# Mutating a nanobody against HmoA

The target is heme-degrading monooxygenase HmoA from Actinomycetes, possibly one domain of it: MALEIALIDVVAGQEEAFEAAYREARRQLTAAGALSIRMTRGIETPTRFVLLVEWDSVETHEAFRAGEGFPIWRGLIGPHFANAPHVEHFNDVEG

The starting nanobody, numbered sequentially along the chain: QVQLQESGGGLVQAGGSLRLSCAASGNSDIFSLMGWYRQAPGKEREFVAAIWSSGRTVYADSVKGRFTISRDNAKNTVYLQMNSLKPEDTAVYYCASGEYGYWGQGTQVTVSS

The two are predicted to dock like this:
Amino acid sequence: MALEIALIDVVAGQEEAFEAAYREARRQLTAAGALSIRMTRGIETPTRFVLLVEWDSVETHEAFRAGEGFPIWRGLIGPHFANAPHVEHFNDVEG
Amino acid sequence: QVQLQESGGGLVQAGGSLRLSCAASGNSDIFSLMGWYRQAPGKEREFVAAIWSSGRTVYADSVKGRFTISRDNAKNTVYLQMNSLKPEDTAVYYCASGEYGYWGQGTQVTVSS
């Protein structure tokens, strides 16, 4: 299991449109095998979002990025990006 | 400092053809996945076609068999050949880079009956 973290800065004034676009686009993640999906909005910086997605492996996430769902996902949420998202994967720390 | 510039739009009769171009400038890493999207007035932006640097392509069902996406990596340019155009293809067409969420300003395509 790998946790994807995506730090997304949204163009100021487009936050609500981004959230609406995310609600439509998230089905592409589910269809690609995402085990859980959580989208969060910054309290101190409301234009900043963190997406958390559990995948069974990094390879499953990479398969989504190479698949037909990714352009659909990007086309819905990408217009709202202020800059390139920062994306990394993490393992659980036991305890 | 990524810039995407669309061109090739215009007015065309139904059944006709147009070729759109998208010239990209900036770092080559942002061009691994390039795509075309379109938006008609009062409608949401919709996916048209995408192409990876490997040459692999994907198309929306509404354009399969009529539109062809291609790329010239030496020129950092992506093309959309649009054949058998229909009035419902009328829209502003946008070029996009998939990795960074960069978009061009769009080019108008109008298909008259």
């Amino acid at each position: 299991m790998a946790l994807e973290i995506a730090l997304i800065d949204v163009v100021a004034g487009q936050e609500e449109a981004f959230e609406a676009a995310y609600r439509e686009a998230r089905r592409q993640l589910t269809a690609a095998g995402a085990l859980s999906i959580r989208m969060t909005r910054g309290i101190e910086t409301p234009t900043r979002f963190v997406l958390l997605v559990e995948w069974d492996s990094v390879e499953t996430h990479e398969a989504f990025r190479a698949g037909e769902g990714f352009p659909i996902w990007r086309g819905l949420i990408g217009p709202h990006f202020a800059n390139a998202p920062h994306v990394e994967h993490f393992n659980d720390v036991e305890g | 400092q990524v810039q995407l510039q669309e061109s090739g739009g215009g007015l065309v009769q139904a059944g006709g053809s147009l070729r759109l171009s998208c010239a990209a400038s900036g770092n080559s890493d942002i061009f691994s996945l390039m795509g075309w999207y379109r938006q008609a007035p009062g409608k949401e932006r919709e996916f048209v076609a995408a192409i990876w640097s490997s040459g692999r392509t994907v198309y929306a069902d509404s354009v399969k068999g009529r539109f062809t996406i291609s790329r010239d990596n030496a020129k950092n340019t992506v093309y959309l050949q649009m054949n058998s155009l229909k009035p419902e293809d009328t829209a502003v067409y946008y070029c996009a880079s998939g990795e960074y969420g960069y978009w061009g300003q769009g080019t108008q395509v109008t298909v008259s009956s």

All structures and binding effects here are computed predictions, not measurements.

## A50W

Were the binder to take on A50W, the predicted result would be a large loss of binding. Ala50, in CDR2, rests against target Pro71. With tryptophan, the binder cannot be placed reliably, probably because the gap has no room for an indole. The starting design remains the baseline, the best design so far.

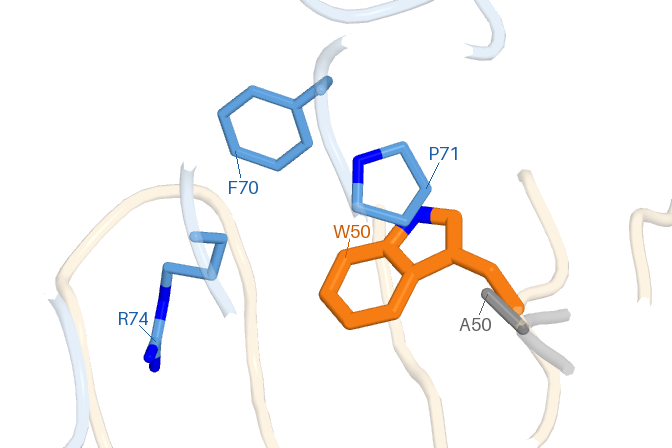
A50W near target Phe70, Pro71 and Arg74, with the old side chain gray, the new one orange and target residues blue. The close-ups each come from a single predicted structure, whose polar contacts are dashed; the text counts only contacts that most of the models share.

## R56K

Computationally, the binder carrying R56K binds comparably to the baseline. Arg56, in CDR2, hydrogen-bonds to the backbone of target Ala66, and lysine, also a long, positive donor, does the same. Binder Glu99 gains contact with target Arg65, without evident benefit. Arginine stays.

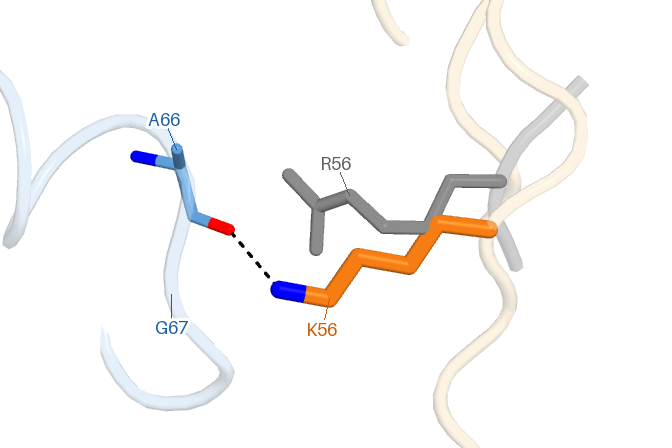
R56K beside target Ala66 and Gly67.

## G101R

The predicted binding outlook for G101R is neutral. Gly101, in CDR3, has no lasting contact, whereas arginine reaches target Ala84. Binder Glu99 also forms a salt bridge with target Arg74, and binder Tyr100 meets target Pro71 and Arg74. These additions bring no clear gain, so the mutation is set aside.

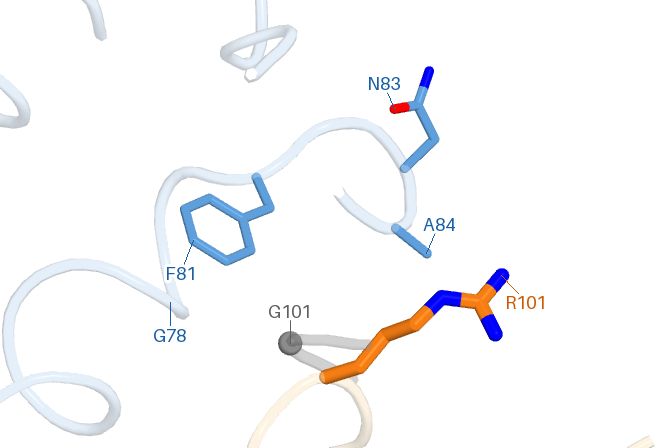
G101R with target Gly78, Phe81, Asn83 and Ala84.

## G35F

G35F is a predicted regression from the baseline. Gly35, in CDR1, makes no consistent contact, and phenylalanine leaves the binder's placement uncertain. The ring may crowd the space that the target's helix occupies. Glycine is retained.

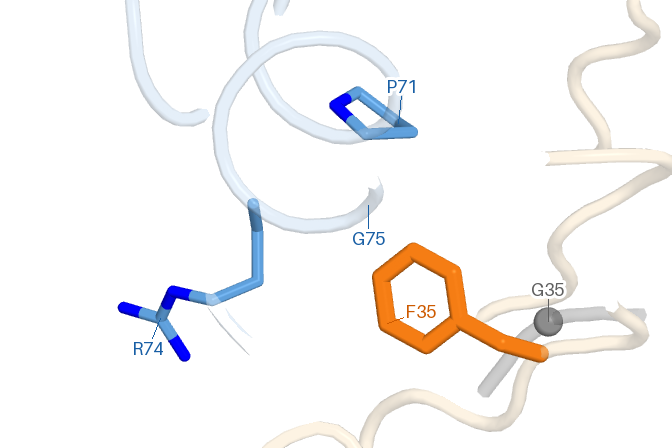
G35F near target Pro71, Arg74 and Gly75.

## G98R and Y100N

Prediction places G98R with Y100N far below the baseline. In CDR3, Gly98 grazes target Phe70 and Arg74, while Tyr100 lies against target Ala84. The candidate has no dependable docking arrangement. Repulsion between the new arginine and target Arg74 is plausible, but the two mutations cannot be judged separately. Both are dropped.

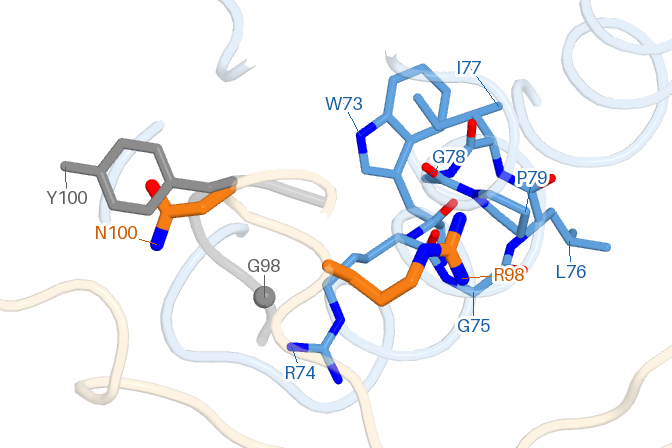
G98R and Y100N, laid onto the earlier design's pose, with target residues Trp73 through Pro79.

## A96F

The A96F variant is expected to be less able to bind the target. Ala96, at the base of CDR3, only brushes target Arg74. With phenylalanine no convincing complex emerges, which suggests another tight space. Alanine stays.

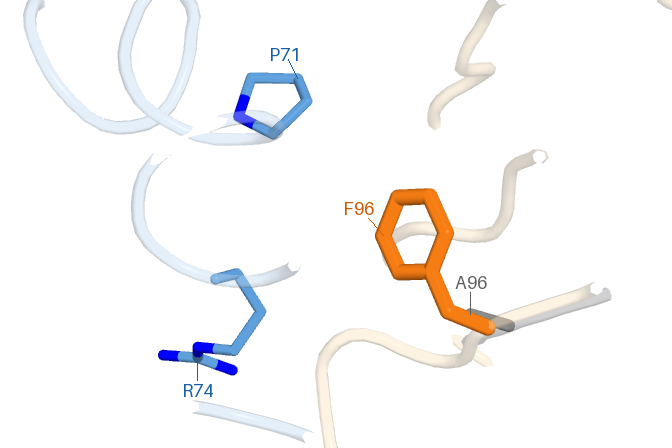
A96F near target Pro71 and Arg74.

## G98I and G101N

Were the binder to take on G98I and G101N, predicted binding would improve greatly. Where Gly98 only skimmed the surface, isoleucine fits against target Pro71 and Arg74, and its backbone hydrogen-bonds to that arginine. Asn101 touches target Gly78 and hydrogen-bonds to its backbone, contacts that glycine lacked.

The chemistry seems apt: a branched hydrocarbon covers a proline ring and an arginine's stem, while an amide pairs with exposed backbone. The credit cannot be divided, and the pair becomes the baseline.

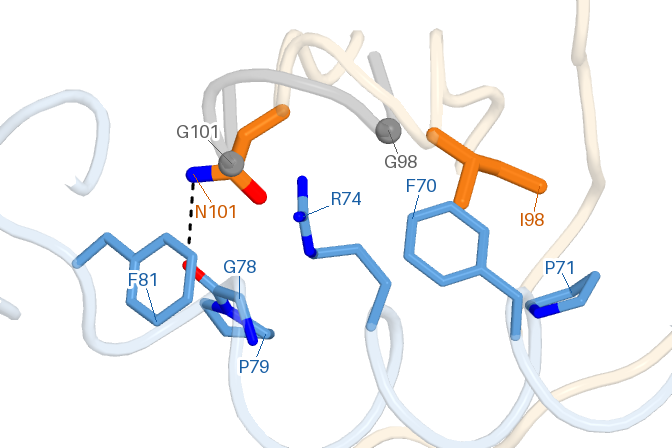
G98I and G101N with target Phe70, Pro71, Arg74, Gly78, Pro79 and Phe81.

## R56I

In the computation, the binder carrying R56I compares unfavorably with the baseline. Arg56 now makes both a hydrogen bond to the backbone of target Ala66 and a salt bridge with target Glu68. Isoleucine, short and nonpolar, can make neither and loses touch with the target. It is not kept.

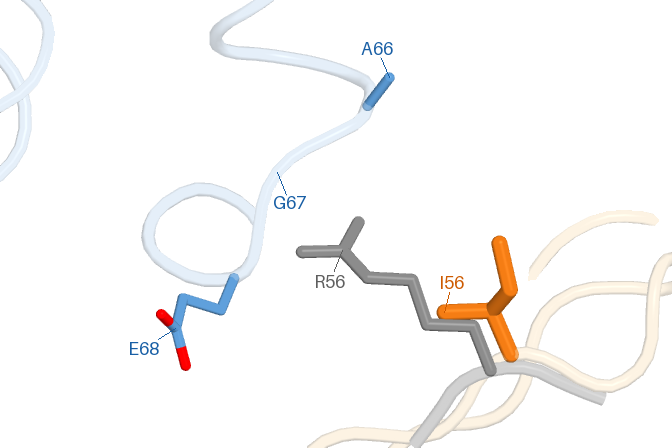
R56I beside target Ala66, Gly67 and Glu68.

## R56K on the G98I, G101N baseline

The modelled outlook for R56K is neutral. Lysine keeps the hydrogen bond to target Ala66 but loses the salt bridge with target Glu68. Taken with isoleucine's result, this suggests that a long, positive donor matters more than that particular bridge. The baseline keeps arginine.

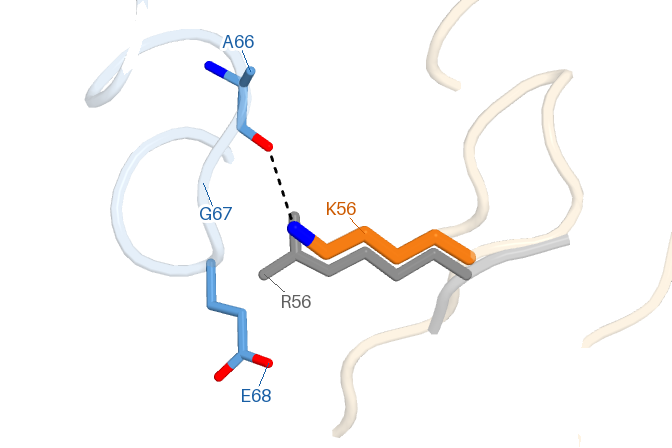
R56K beside target Ala66, Gly67 and Glu68.

## Y100F

Y100F brings no appreciable predicted change from the baseline. Either ring at this CDR3 position only grazes target Arg74, so the hydroxyl seems dispensable. Binder Glu44 comes near the like-charged target Glu24, without obvious cost. Tyrosine stays.

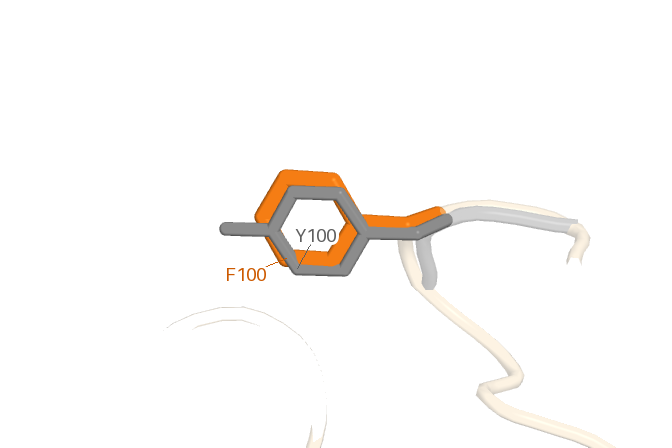
Y100F, with no target residue close enough to be drawn.

## L33F

Prediction ranks L33F above the baseline. Leu33, in CDR1, contacts target Phe70, whereas phenylalanine settles against target Pro71. Aromatic faces pair well with proline rings, which may explain the gain. Nearby, binder Trp52 takes over from Arg56 in hydrogen-bonding to the backbone of target Ala66, and binder Asn101 gains contact with target Arg74. L33F joins the baseline.

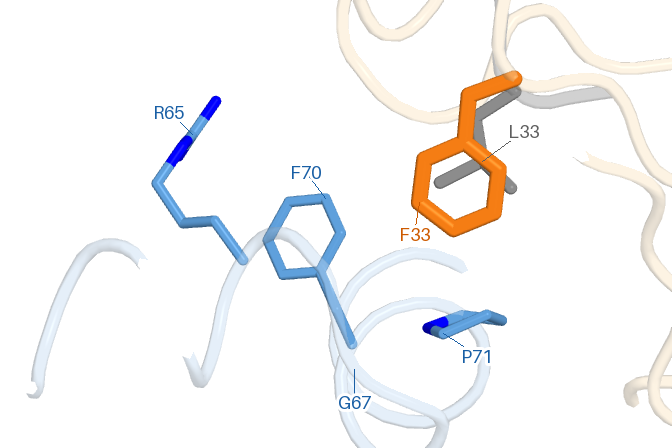
L33F with target Arg65, Gly67, Phe70 and Pro71.

## F33Y

The F33Y variant is predicted to bind less well. Tyrosine keeps the contact with target Pro71 and adds a hydrogen bond to the backbone of target Gly67, but binder Trp52 loses its bond to target Ala66. The new bond may not repay the cost of stripping water from the hydroxyl. Phenylalanine stays.

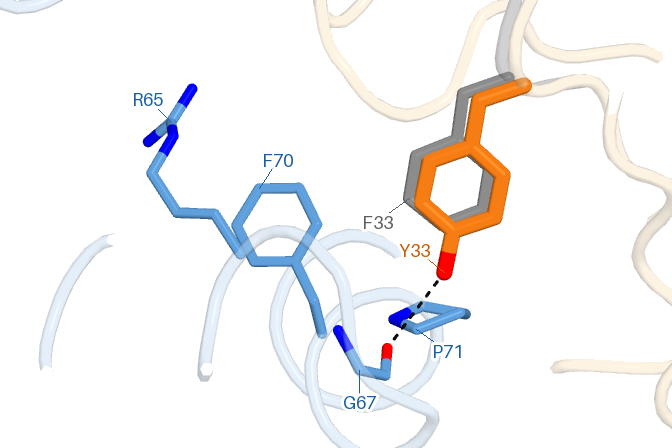
F33Y with target Arg65, Gly67, Phe70 and Pro71.

## E99M and N101T

With E99M and N101T, the binder would be expected to lose much of its binding. Methionine, in CDR3, keeps Glu99's backbone hydrogen bond to target Arg74 and adds contacts with target Arg65 and Phe70. Threonine touches target Gly78 and Phe81 but lacks Asn101's hydrogen bond to the former and its contact with target Arg74.

Binder Tyr37, Trp52 and Trp103 also lose interactions with target Pro71, Ala66 and Gly75, respectively. This candidate alone cannot show which mutation is responsible, and neither is kept.

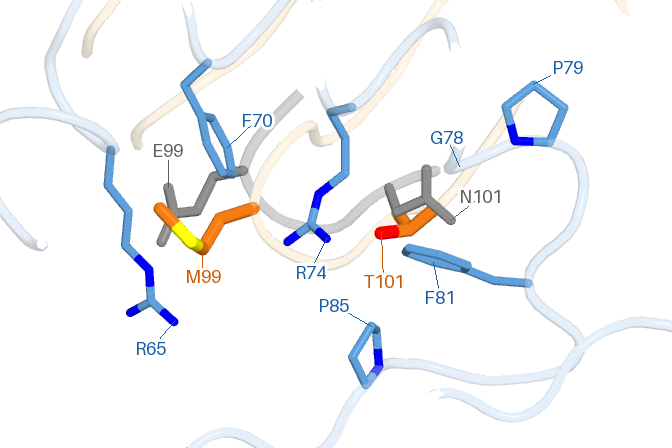
E99M and N101T with target Arg65, Phe70, Arg74, Gly78, Pro79, Phe81 and Pro85.

## F33I and N101Y

Computationally, the binder carrying F33I and N101Y falls far short of the baseline. Isoleucine contacts target Phe70 instead of Pro71. Tyrosine reaches target Phe81 but gives up asparagine's interactions with target Arg74 and Gly78. The hydrogen bond to target Ala66 passes from binder Trp52 back to Arg56. Either mutation could be costly, and both are discarded.

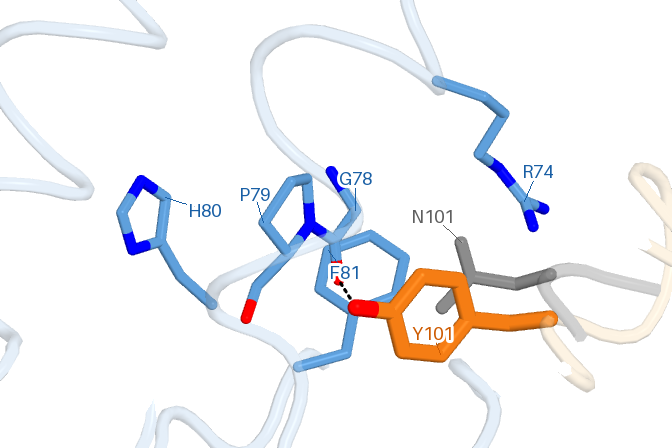
N101Y with target Arg74, Gly78, Pro79, His80 and Phe81.

## E99L

For E99L, the computed outlook is neutral. Leucine preserves the backbone hydrogen bond to target Arg74 and adds contacts with target Arg65 and Phe70. That nonpolar contact may merely offset the loss of a negative charge near two arginines. Glutamate stays.

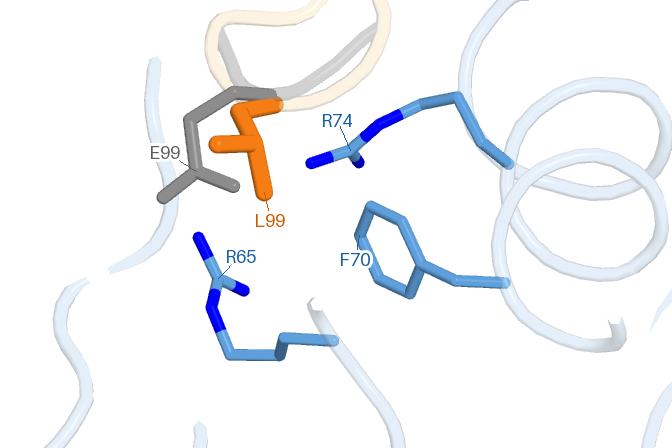
E99L with target Arg65, Phe70 and Arg74.

## N101T

N101T is a large predicted regression from the baseline. Threonine touches target Arg74 and Phe81, but both the contact and the hydrogen bond with target Gly78 disappear, perhaps because its hydroxyl cannot reach as far as asparagine's amide. Binder Trp103 loses target Gly75, binder Phe33 gains target Phe70, and the bond to target Ala66 shifts from binder Trp52 to Arg56.

This mutation alone could account for the earlier loss with E99M and N101T. Asparagine is retained.

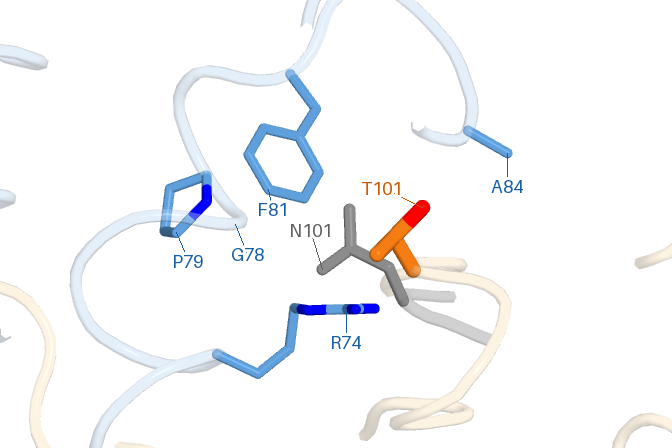
N101T with target Arg74, Gly78, Pro79, Phe81 and Ala84.

## W52L

Prediction puts W52L far below the baseline. Trp52, in CDR2, lies over target Gly67 and hydrogen-bonds to the backbone of target Ala66. Leucine holds no stable contact. Glycine leaves the target's backbone exposed, a surface that a broad, flat indole probably covers much better. Tryptophan stays.

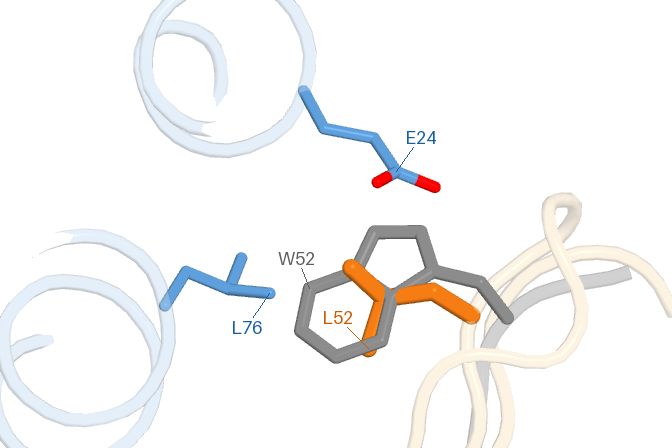
W52L, with the old binder laid onto the new pose and target Glu24 and Leu76 drawn.

## E99Y

The E99Y variant is expected to be better able to bind the target. Tyrosine keeps the backbone hydrogen bond to target Arg74 and, like leucine and methionine, contacts target Arg65 and Phe70. It also hydrogen-bonds to the backbone of target Arg65, so a ring with a polar tip may be what sets it apart from leucine.

Binder Trp52 loses its bond to target Ala66, which suggests that this bond is not essential. E99Y enters the baseline.

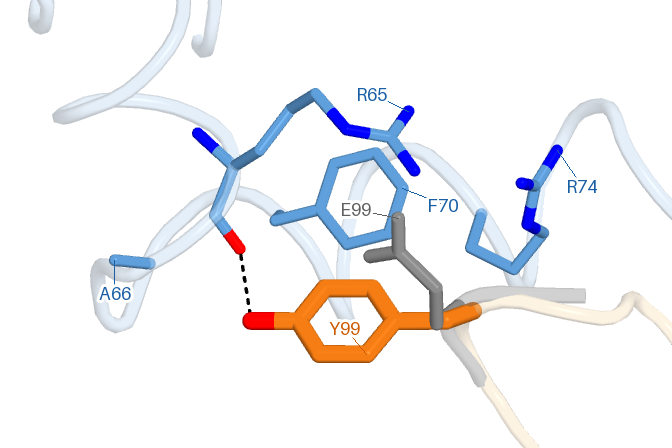
E99Y with target Arg65, Ala66, Phe70 and Arg74.

## A50M

Were the binder to take on A50M, a large loss of binding would be predicted. Ala50 now only lightly touches target Pro71, yet methionine leaves the complex poorly defined, as tryptophan did. Even a flexible side chain seems too big here, and alanine stays.

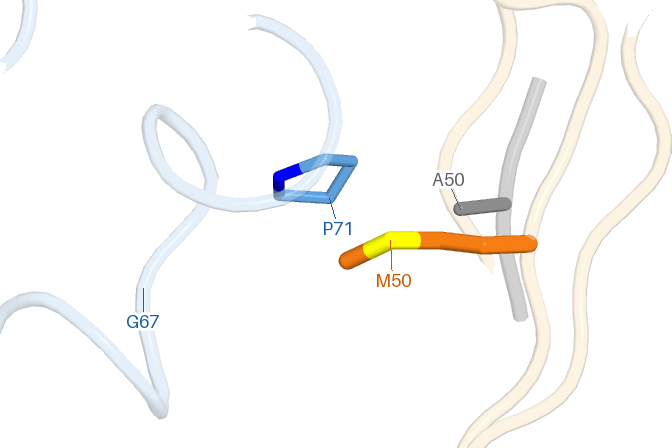
A50M near target Gly67 and Pro71.

## What this target wants from a binder

The best design carries L33F, G98I, E99Y and G101N. It is predicted to bind far better than the start, through a confidently modelled interface.

Its sequence is: QVQLQESGGGLVQAGGSLRLSCAASGNSDIFSFMGWYRQAPGKEREFVAAIWSSGRTVYADSVKGRFTISRDNAKNTVYLQMNSLKPEDTAVYYCASIYYNYWGQGTQVTVSS

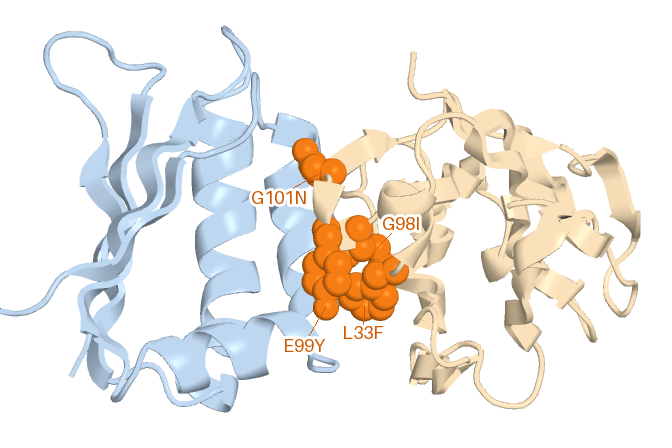
The whole final complex, with the target pale blue, the binder pale orange and the side chains that differ from the start as orange spheres.

The predictions favor nonpolar and aromatic cover for the target's helical surface around Pro71, supplied by binder Phe33, Ile98 and framework residues Tyr37 and Phe47. Framework Trp103 extends that cover to target Gly75 and Pro79, and framework Arg45 also meets the latter.

They also favor well-placed hydrogen bonds to the target's backbone: binder Tyr37 to Pro71, Tyr99 to Arg65 and Asn101 to Gly78. The binder's own backbone at 98 and 99 holds target Arg74. At the target's Gly67–Glu68 loop, beside binder Val58, the preferred side chains are tryptophan at 52 and arginine or lysine at 56. Position 100 tolerates tyrosine or phenylalanine.

The predictions argue against bulk at binder positions 35, 50 and 96, a hydroxyl on the ring at 33, leucine at 52, isoleucine at 56 and threonine at 101. On this surface, added contacts alone do not ensure better predicted binding.